# Side-chain swaps in a minibinder against an EfeO-type cupredoxin-like domain

The site on this EfeO-type cupredoxin-like domain-containing protein from Pseudomonadota mixes acidic residues, lysines and hydrophobic side chains across its strands and loops. A binder must accommodate both signs of charge while covering the nonpolar surface between them.

Target sequence: MKKILFTILLVSLGISSKALAQKNQENNLNNEFTIQIKDHKFIPDKIEAKANQPLKLVIENLDNTIEEFESDDLKKEKLIGSGKKIILNIQPLKAGEYKFYGDFHQKTAQGKIIIK

Starting 63-residue minibinder: EELDKRYPFDPNDPNVGQTPLRVFVDLIRQGIQELSKNPAMAPRIERKIRREFEDFLEALALQ

All structures and binding effects here are predicted by computation, and none is measured. Each step applies swaps to the baseline, the best design so far. Residues belong to the binder unless marked as the target's.

## Step 1: Q30->Y, E34->K and K48->I

Together, Q30->Y, E34->K and K48->I are predicted to be harmful. In the baseline, Q30 hydrogen-bonds to the backbone of target S82, E34 rests against target I66 and F104, and K48 forms salt bridges with target E68, E70, E77 and D103. The variant cannot be placed reliably. Isoleucine would leave that acidic cluster without its counter-charge, a plausible cause, although the other swaps may contribute.

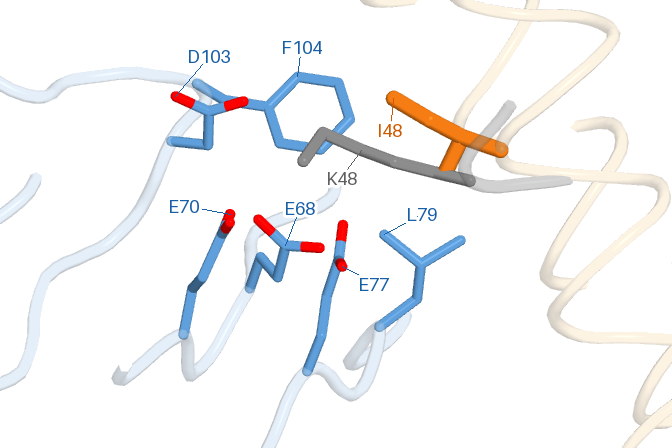
K48->I is overlaid on the earlier pose, with the old side chain gray, the new one orange, and target E68, E70, E77, L79, D103 and F104 blue. Dashes in these pictures mark polar contacts in a single prediction; the text counts only contacts that most of the models share.

## Step 2: R22->E and M41->E

The pair R22->E and M41->E is predicted to be harmless, and the baseline stands. In helix 1, E22 gains a salt bridge to target K84, while in helix 2, E41 gives up methionine's contact with target F104. The binder shifts, drawing L27 off target I66 and L79. Gains and losses may cancel.

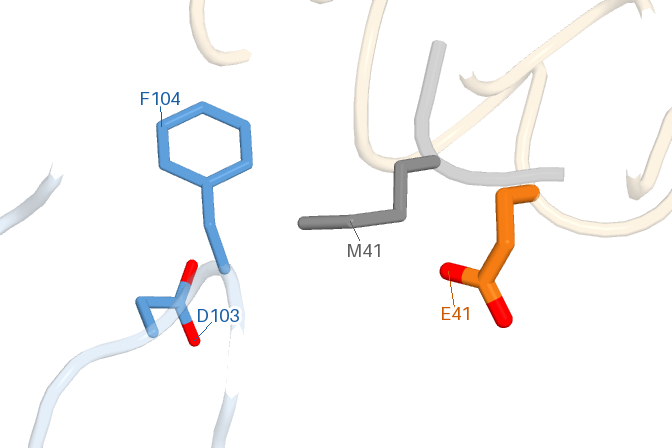
M41->E is shown with target D103 and F104.

## Step 3: Q18->E and K48->V

With Q18->E and K48->V, the design is predicted to bind more weakly. No dependable binding arrangement emerges. Q18 hydrogen-bonds to target K84 in the baseline, a role glutamate could in principle fill, so the missing charge at position 48 is again the likelier cause.

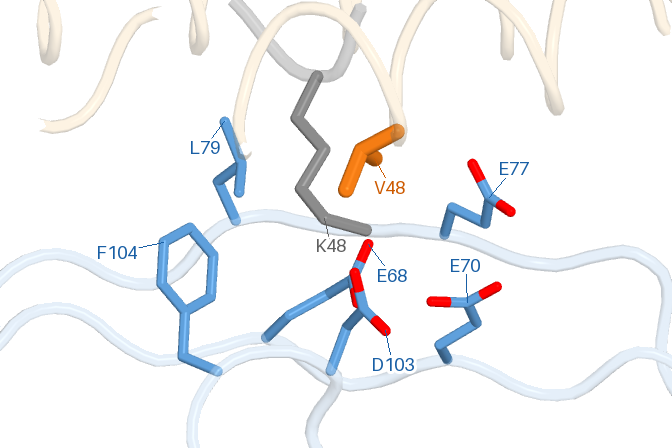
K48->V is shown with target E68, E70, E77, L79, D103 and F104.

## Step 4: K5->R, P43->R and F56->Y

The variant carrying K5->R, P43->R and F56->Y is predicted to bind far more tightly and becomes the baseline. None of these positions holds a steady target contact before or after, so direct contacts do not explain the gain. The binder repositions, bringing loop residue Y7 against target D72 and K75, with a hydrogen bond to the aspartate, while E34 leaves target I66 and F104. Removing proline from helix 2 may alter its shape, but no swap is isolated.

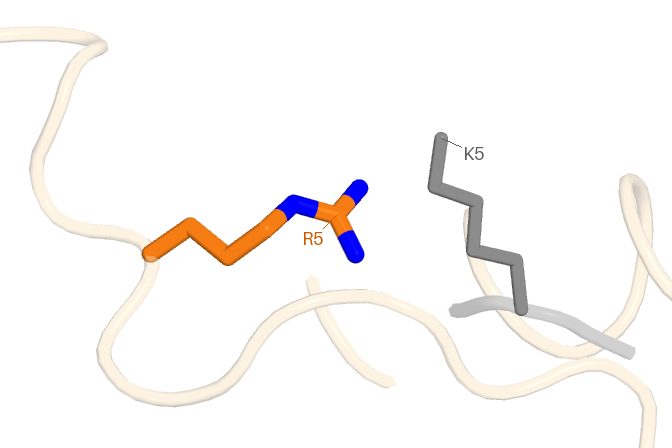
K5->R is shown with the old binder overlaid on the new pose and no target residue near enough to draw.

## Step 5: P14->T and N15->T

The loop swaps P14->T and N15->T are predicted to be helpful, and both are carried forward. Previously, P14 touches target N89, and N15 meets target L88 and N89. Now T14 makes a main-chain hydrogen bond with target I87, and T15 grazes target K84, K85 and I86. Nearby, D10 gains a salt bridge to target K76. Threonine has the backbone NH that proline lacks and favors extended conformations, which may help the loop pair with this strand.

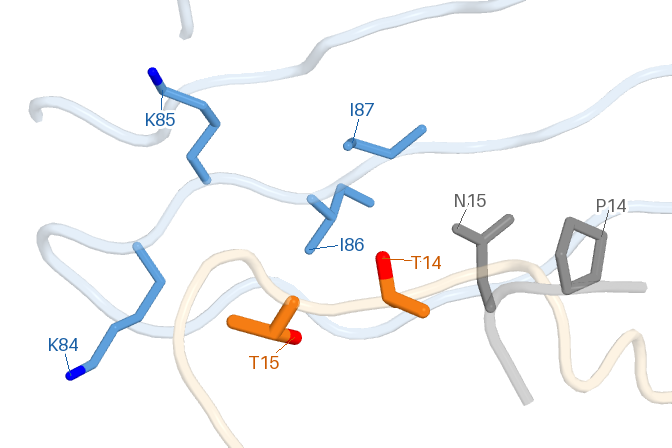
P14->T and N15->T appear beside target K84, K85, I86 and I87, with the old binder overlaid on the new pose.

## Step 6: T14->V and T15->N

Applying T14->V and T15->N is predicted to be harmful. V14 keeps the main-chain bond to target I87, and N15 still brushes target K85 and I86. These small contact changes explain little; threonine's hydroxyl or branched shape may support the loop.

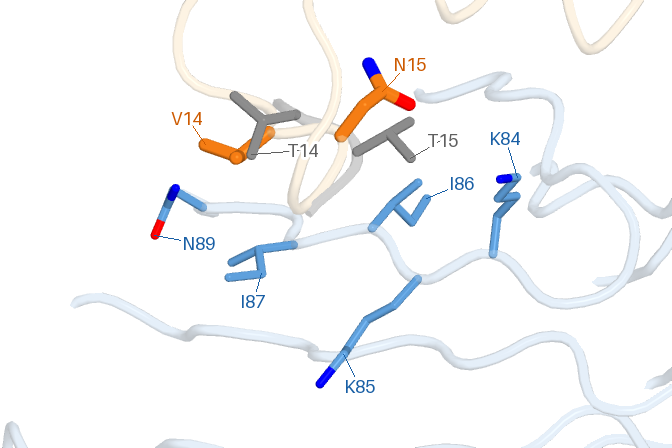
T14->V and T15->N are shown with target K84, K85, I86, I87 and N89.

## Step 7: D10->I and K48->E

After D10->I and K48->E, the design is predicted to bind far more weakly. Its position on the target is uncertain. Isoleucine cannot replace the salt bridge from D10 to target K76, and E48 would face the target's acidic cluster. Repulsion there is a likely contributor.

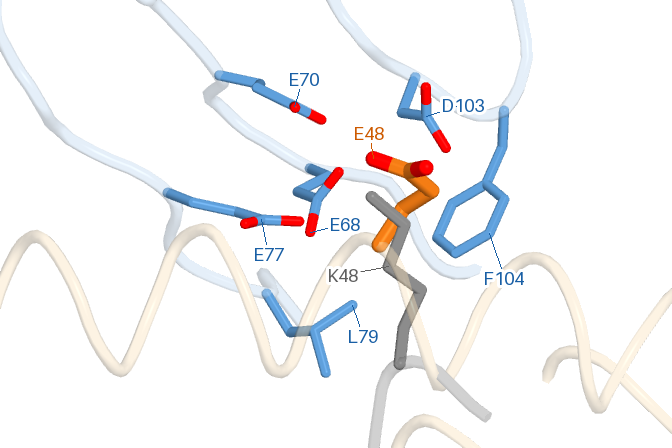
K48->E is overlaid on the earlier pose beside target E68, E70, E77, L79, D103 and F104.

## Step 8: F9->Y and K37->R

F9->Y and K37->R are jointly predicted to be helpful and enter the baseline. Neither old residue has a steady target contact, whereas Y9 lightly meets target K78 and R37 just reaches target N64 and T65. I45 also regains a contact with target I66 lost in step 5. The added polar reach and this hydrophobic packing may both contribute.

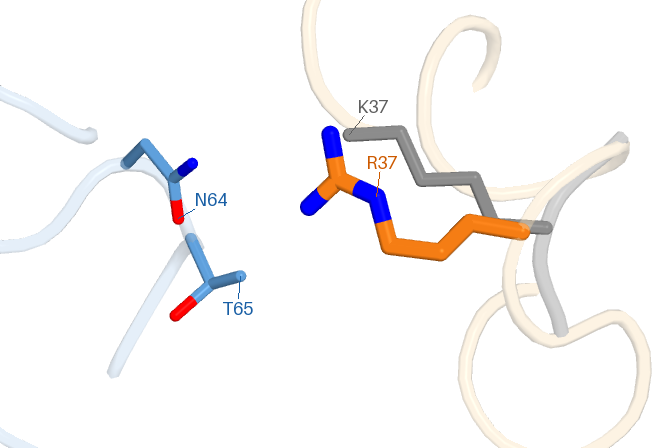
K37->R is shown with target N64 and T65.

## Step 9: L3->D, E34->T and R44->K

The combination of L3->D, E34->T and R44->K is predicted to be very harmful. Position 3 still has no steady target contact, and T34 loses a faint one with target T65. K44 keeps the salt bridge to target D103 but lacks arginine's hydrogen bond to that residue's backbone and its packing against target F104. D26 also loses its salt bridge to target K84. These scattered losses may add up, outweighing new contacts from the loop.

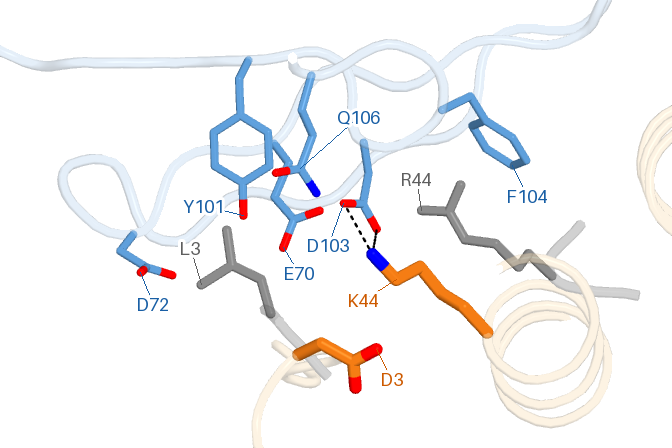
R44->K and L3->D are shown with target E70, D72, Y101, D103, F104 and Q106.

## Step 10: M41->L and R44->K

M41->L with R44->K is predicted to be harmless, though neither is kept. Leucine covers target F104 as methionine does, and here K44 preserves arginine's contacts with target D103 and F104. Lysine therefore seems able to serve at this position.

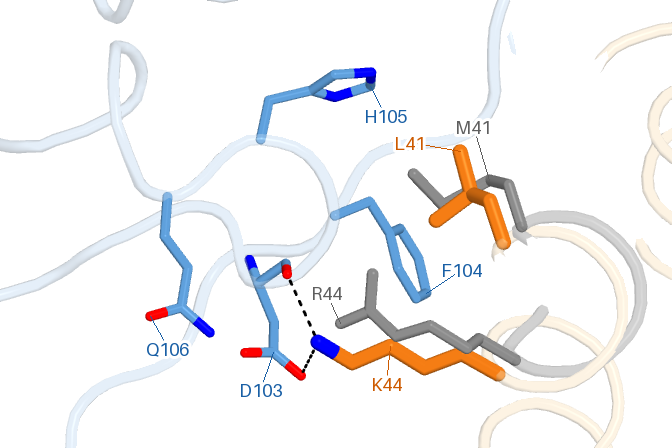
R44->K and M41->L are shown with target D103, F104, H105 and Q106.

## Step 11: T14->I, T15->H and E52->Q

A design with T14->I, T15->H and E52->Q is predicted to bind more weakly. I14 retains the main-chain bond to target I87, and H15 lies against target I86. Q52 turns a like-charge encounter with target E68 into a hydrogen bond but forfeits the salt bridge to target K78. Either that loss or, as in step 6, replacing the threonines could be responsible.

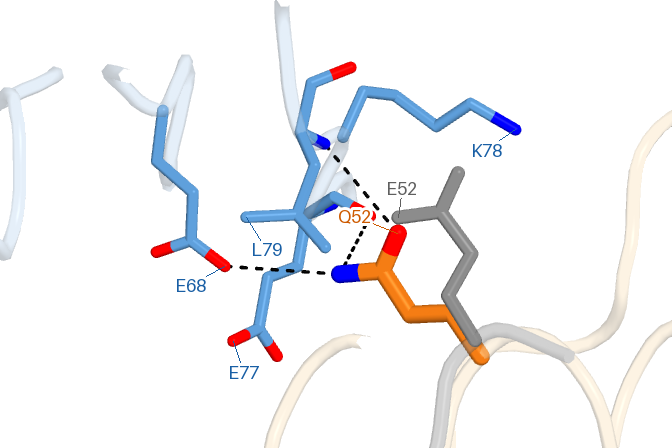
E52->Q is shown with target E68, E77, K78 and L79.

## Step 12: R5->K, T14->V and R44->K

R5->K, T14->V and R44->K leave predicted binding about unchanged, so the baseline stays. R5 by now forms a salt bridge with target D72, whereas K5 only skims target E77. V14 keeps its bond to target I87 and adds packing there, perhaps compensating, and K44 retains arginine's contacts. Valine's tolerance here hints that position 15 matters more in step 6.

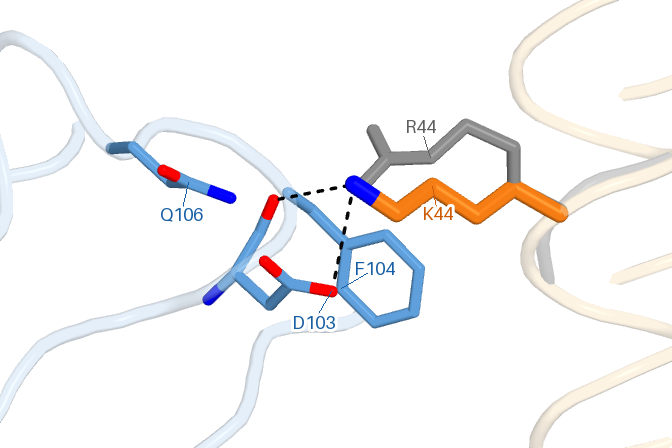
R44->K is shown with target D103, F104 and Q106.

## Step 13: V23->A and N38->D

The swaps V23->A and N38->D are predicted to be harmless and are not retained. Neither position steadily engages the target before or after, consistent with the lack of effect.

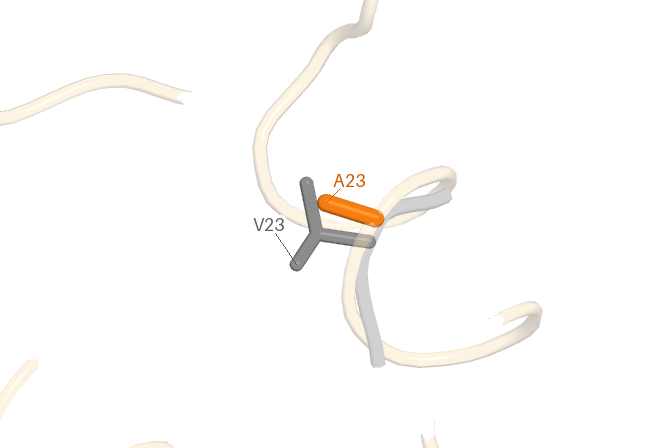
V23->A is shown with no target residue near enough to draw.

## Step 14: R22->E and R44->K

Combining R22->E and R44->K gives a design predicted to bind far more weakly. E22 again pairs with target K84, but D26 loses its own bridge to that lysine, and Q30 loses its hydrogen bond to target S82. As in step 9, K44 stays paired with target D103 but lets go of its backbone and of target F104. Each swap appears in an earlier neutral variant, suggesting that the cost depends on context.

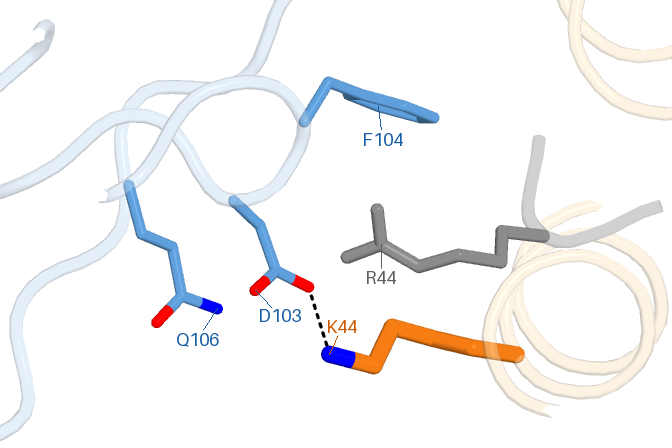
R44->K appears beside target D103, F104 and Q106.

## Step 15: V16->D, D26->Y and Q30->N

Taken together, V16->D, D26->Y and Q30->N are predicted to be very harmful. The complex cannot be modelled with confidence, leaving only the old contacts as clues. Aspartate puts charge where V16 packs against target K85 and I87, tyrosine removes the charge that pairs with target K84, and the shorter asparagine may not reach target S82.

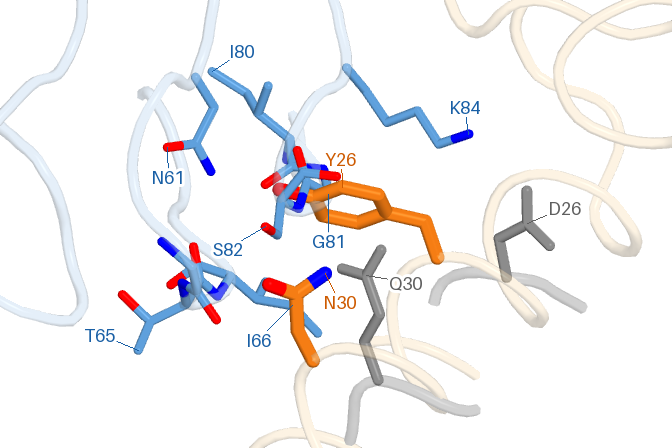
Q30->N and D26->Y are overlaid on the earlier pose near target residues including I66, G81, S82 and K84.

## Step 16: N38->D and E46->F

With N38->D and E46->F, the design is predicted to bind about as tightly as the baseline, which stands. Neither the old nor the new side chains make lasting target contacts, so the added aromatic ring apparently finds nothing to cover.

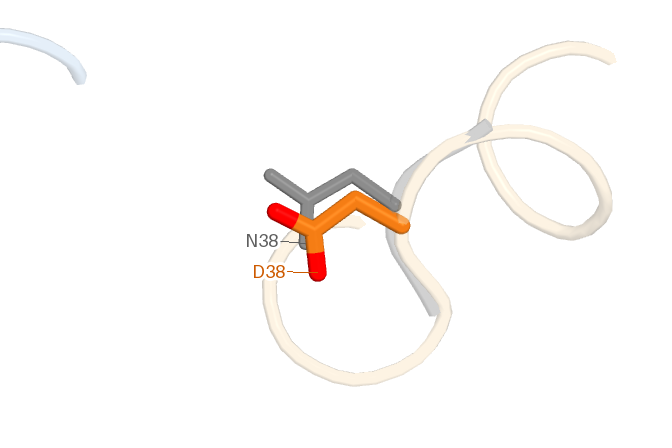
N38->D is shown with no target residue near enough to draw.

## Step 17: D13->T, L27->M and E52->R

The variant with D13->T, L27->M and E52->R is predicted to bind far more weakly. It finds no well-defined placement. In the baseline, D13 pairs with target K76, L27 covers target I66 and L79, and E52 pairs with target K78. Removing both acids and setting arginine beside a target lysine plausibly hurts, although methionine's effect cannot be separated.

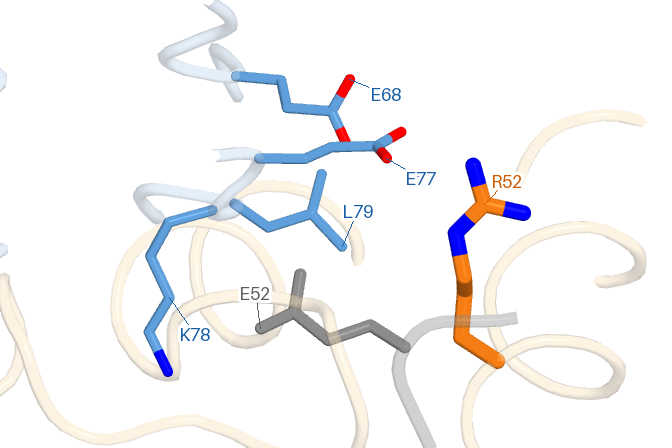
E52->R is overlaid on the earlier pose beside target E68, E77, K78 and L79.

## The resulting design and what the target favors

The best design comes from step 8 and is predicted to bind far more tightly than the start. It carries K5->R, F9->Y, P14->T, N15->T, K37->R, P43->R and F56->Y.

Final sequence: EELDRRYPYDPNDTTVGQTPLRVFVDLIRQGIQELSRNPAMARRIERKIRREFEDYLEALALQ

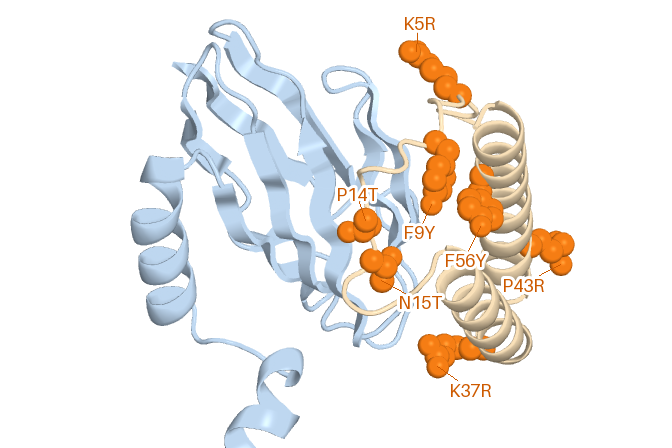
The whole complex shows the target in pale blue, the binder in pale orange, and side chains that differ from the start as orange spheres.

The predictions favor helices that match the site's charges: K48 in the cluster of target E68, E70, E77 and D103, R44 beside target D103, and the acids D26 and E52 facing target K84 and K78. Hydrophobic residues at 27, 41, 45 and 49 cover target I66, L79 and F104, while Q30 hydrogen-bonds to the backbone of target S82.

They also favor a loop that pairs with target K85 and I87 through the main chain at 14 and 16, with threonine or possibly valine at 14 and threonine at 15. D10 and D13 meet target K76, and R5 and Y7 meet target D72.

Although no swap is tested alone, the predictions argue against nonpolar or acidic residues at 48, removing the acids that face target lysines, and replacing Q30 or T15. Lysine at 44 appears less dependable than arginine, and a new salt bridge offers no expected gain when established contacts are lost alongside it.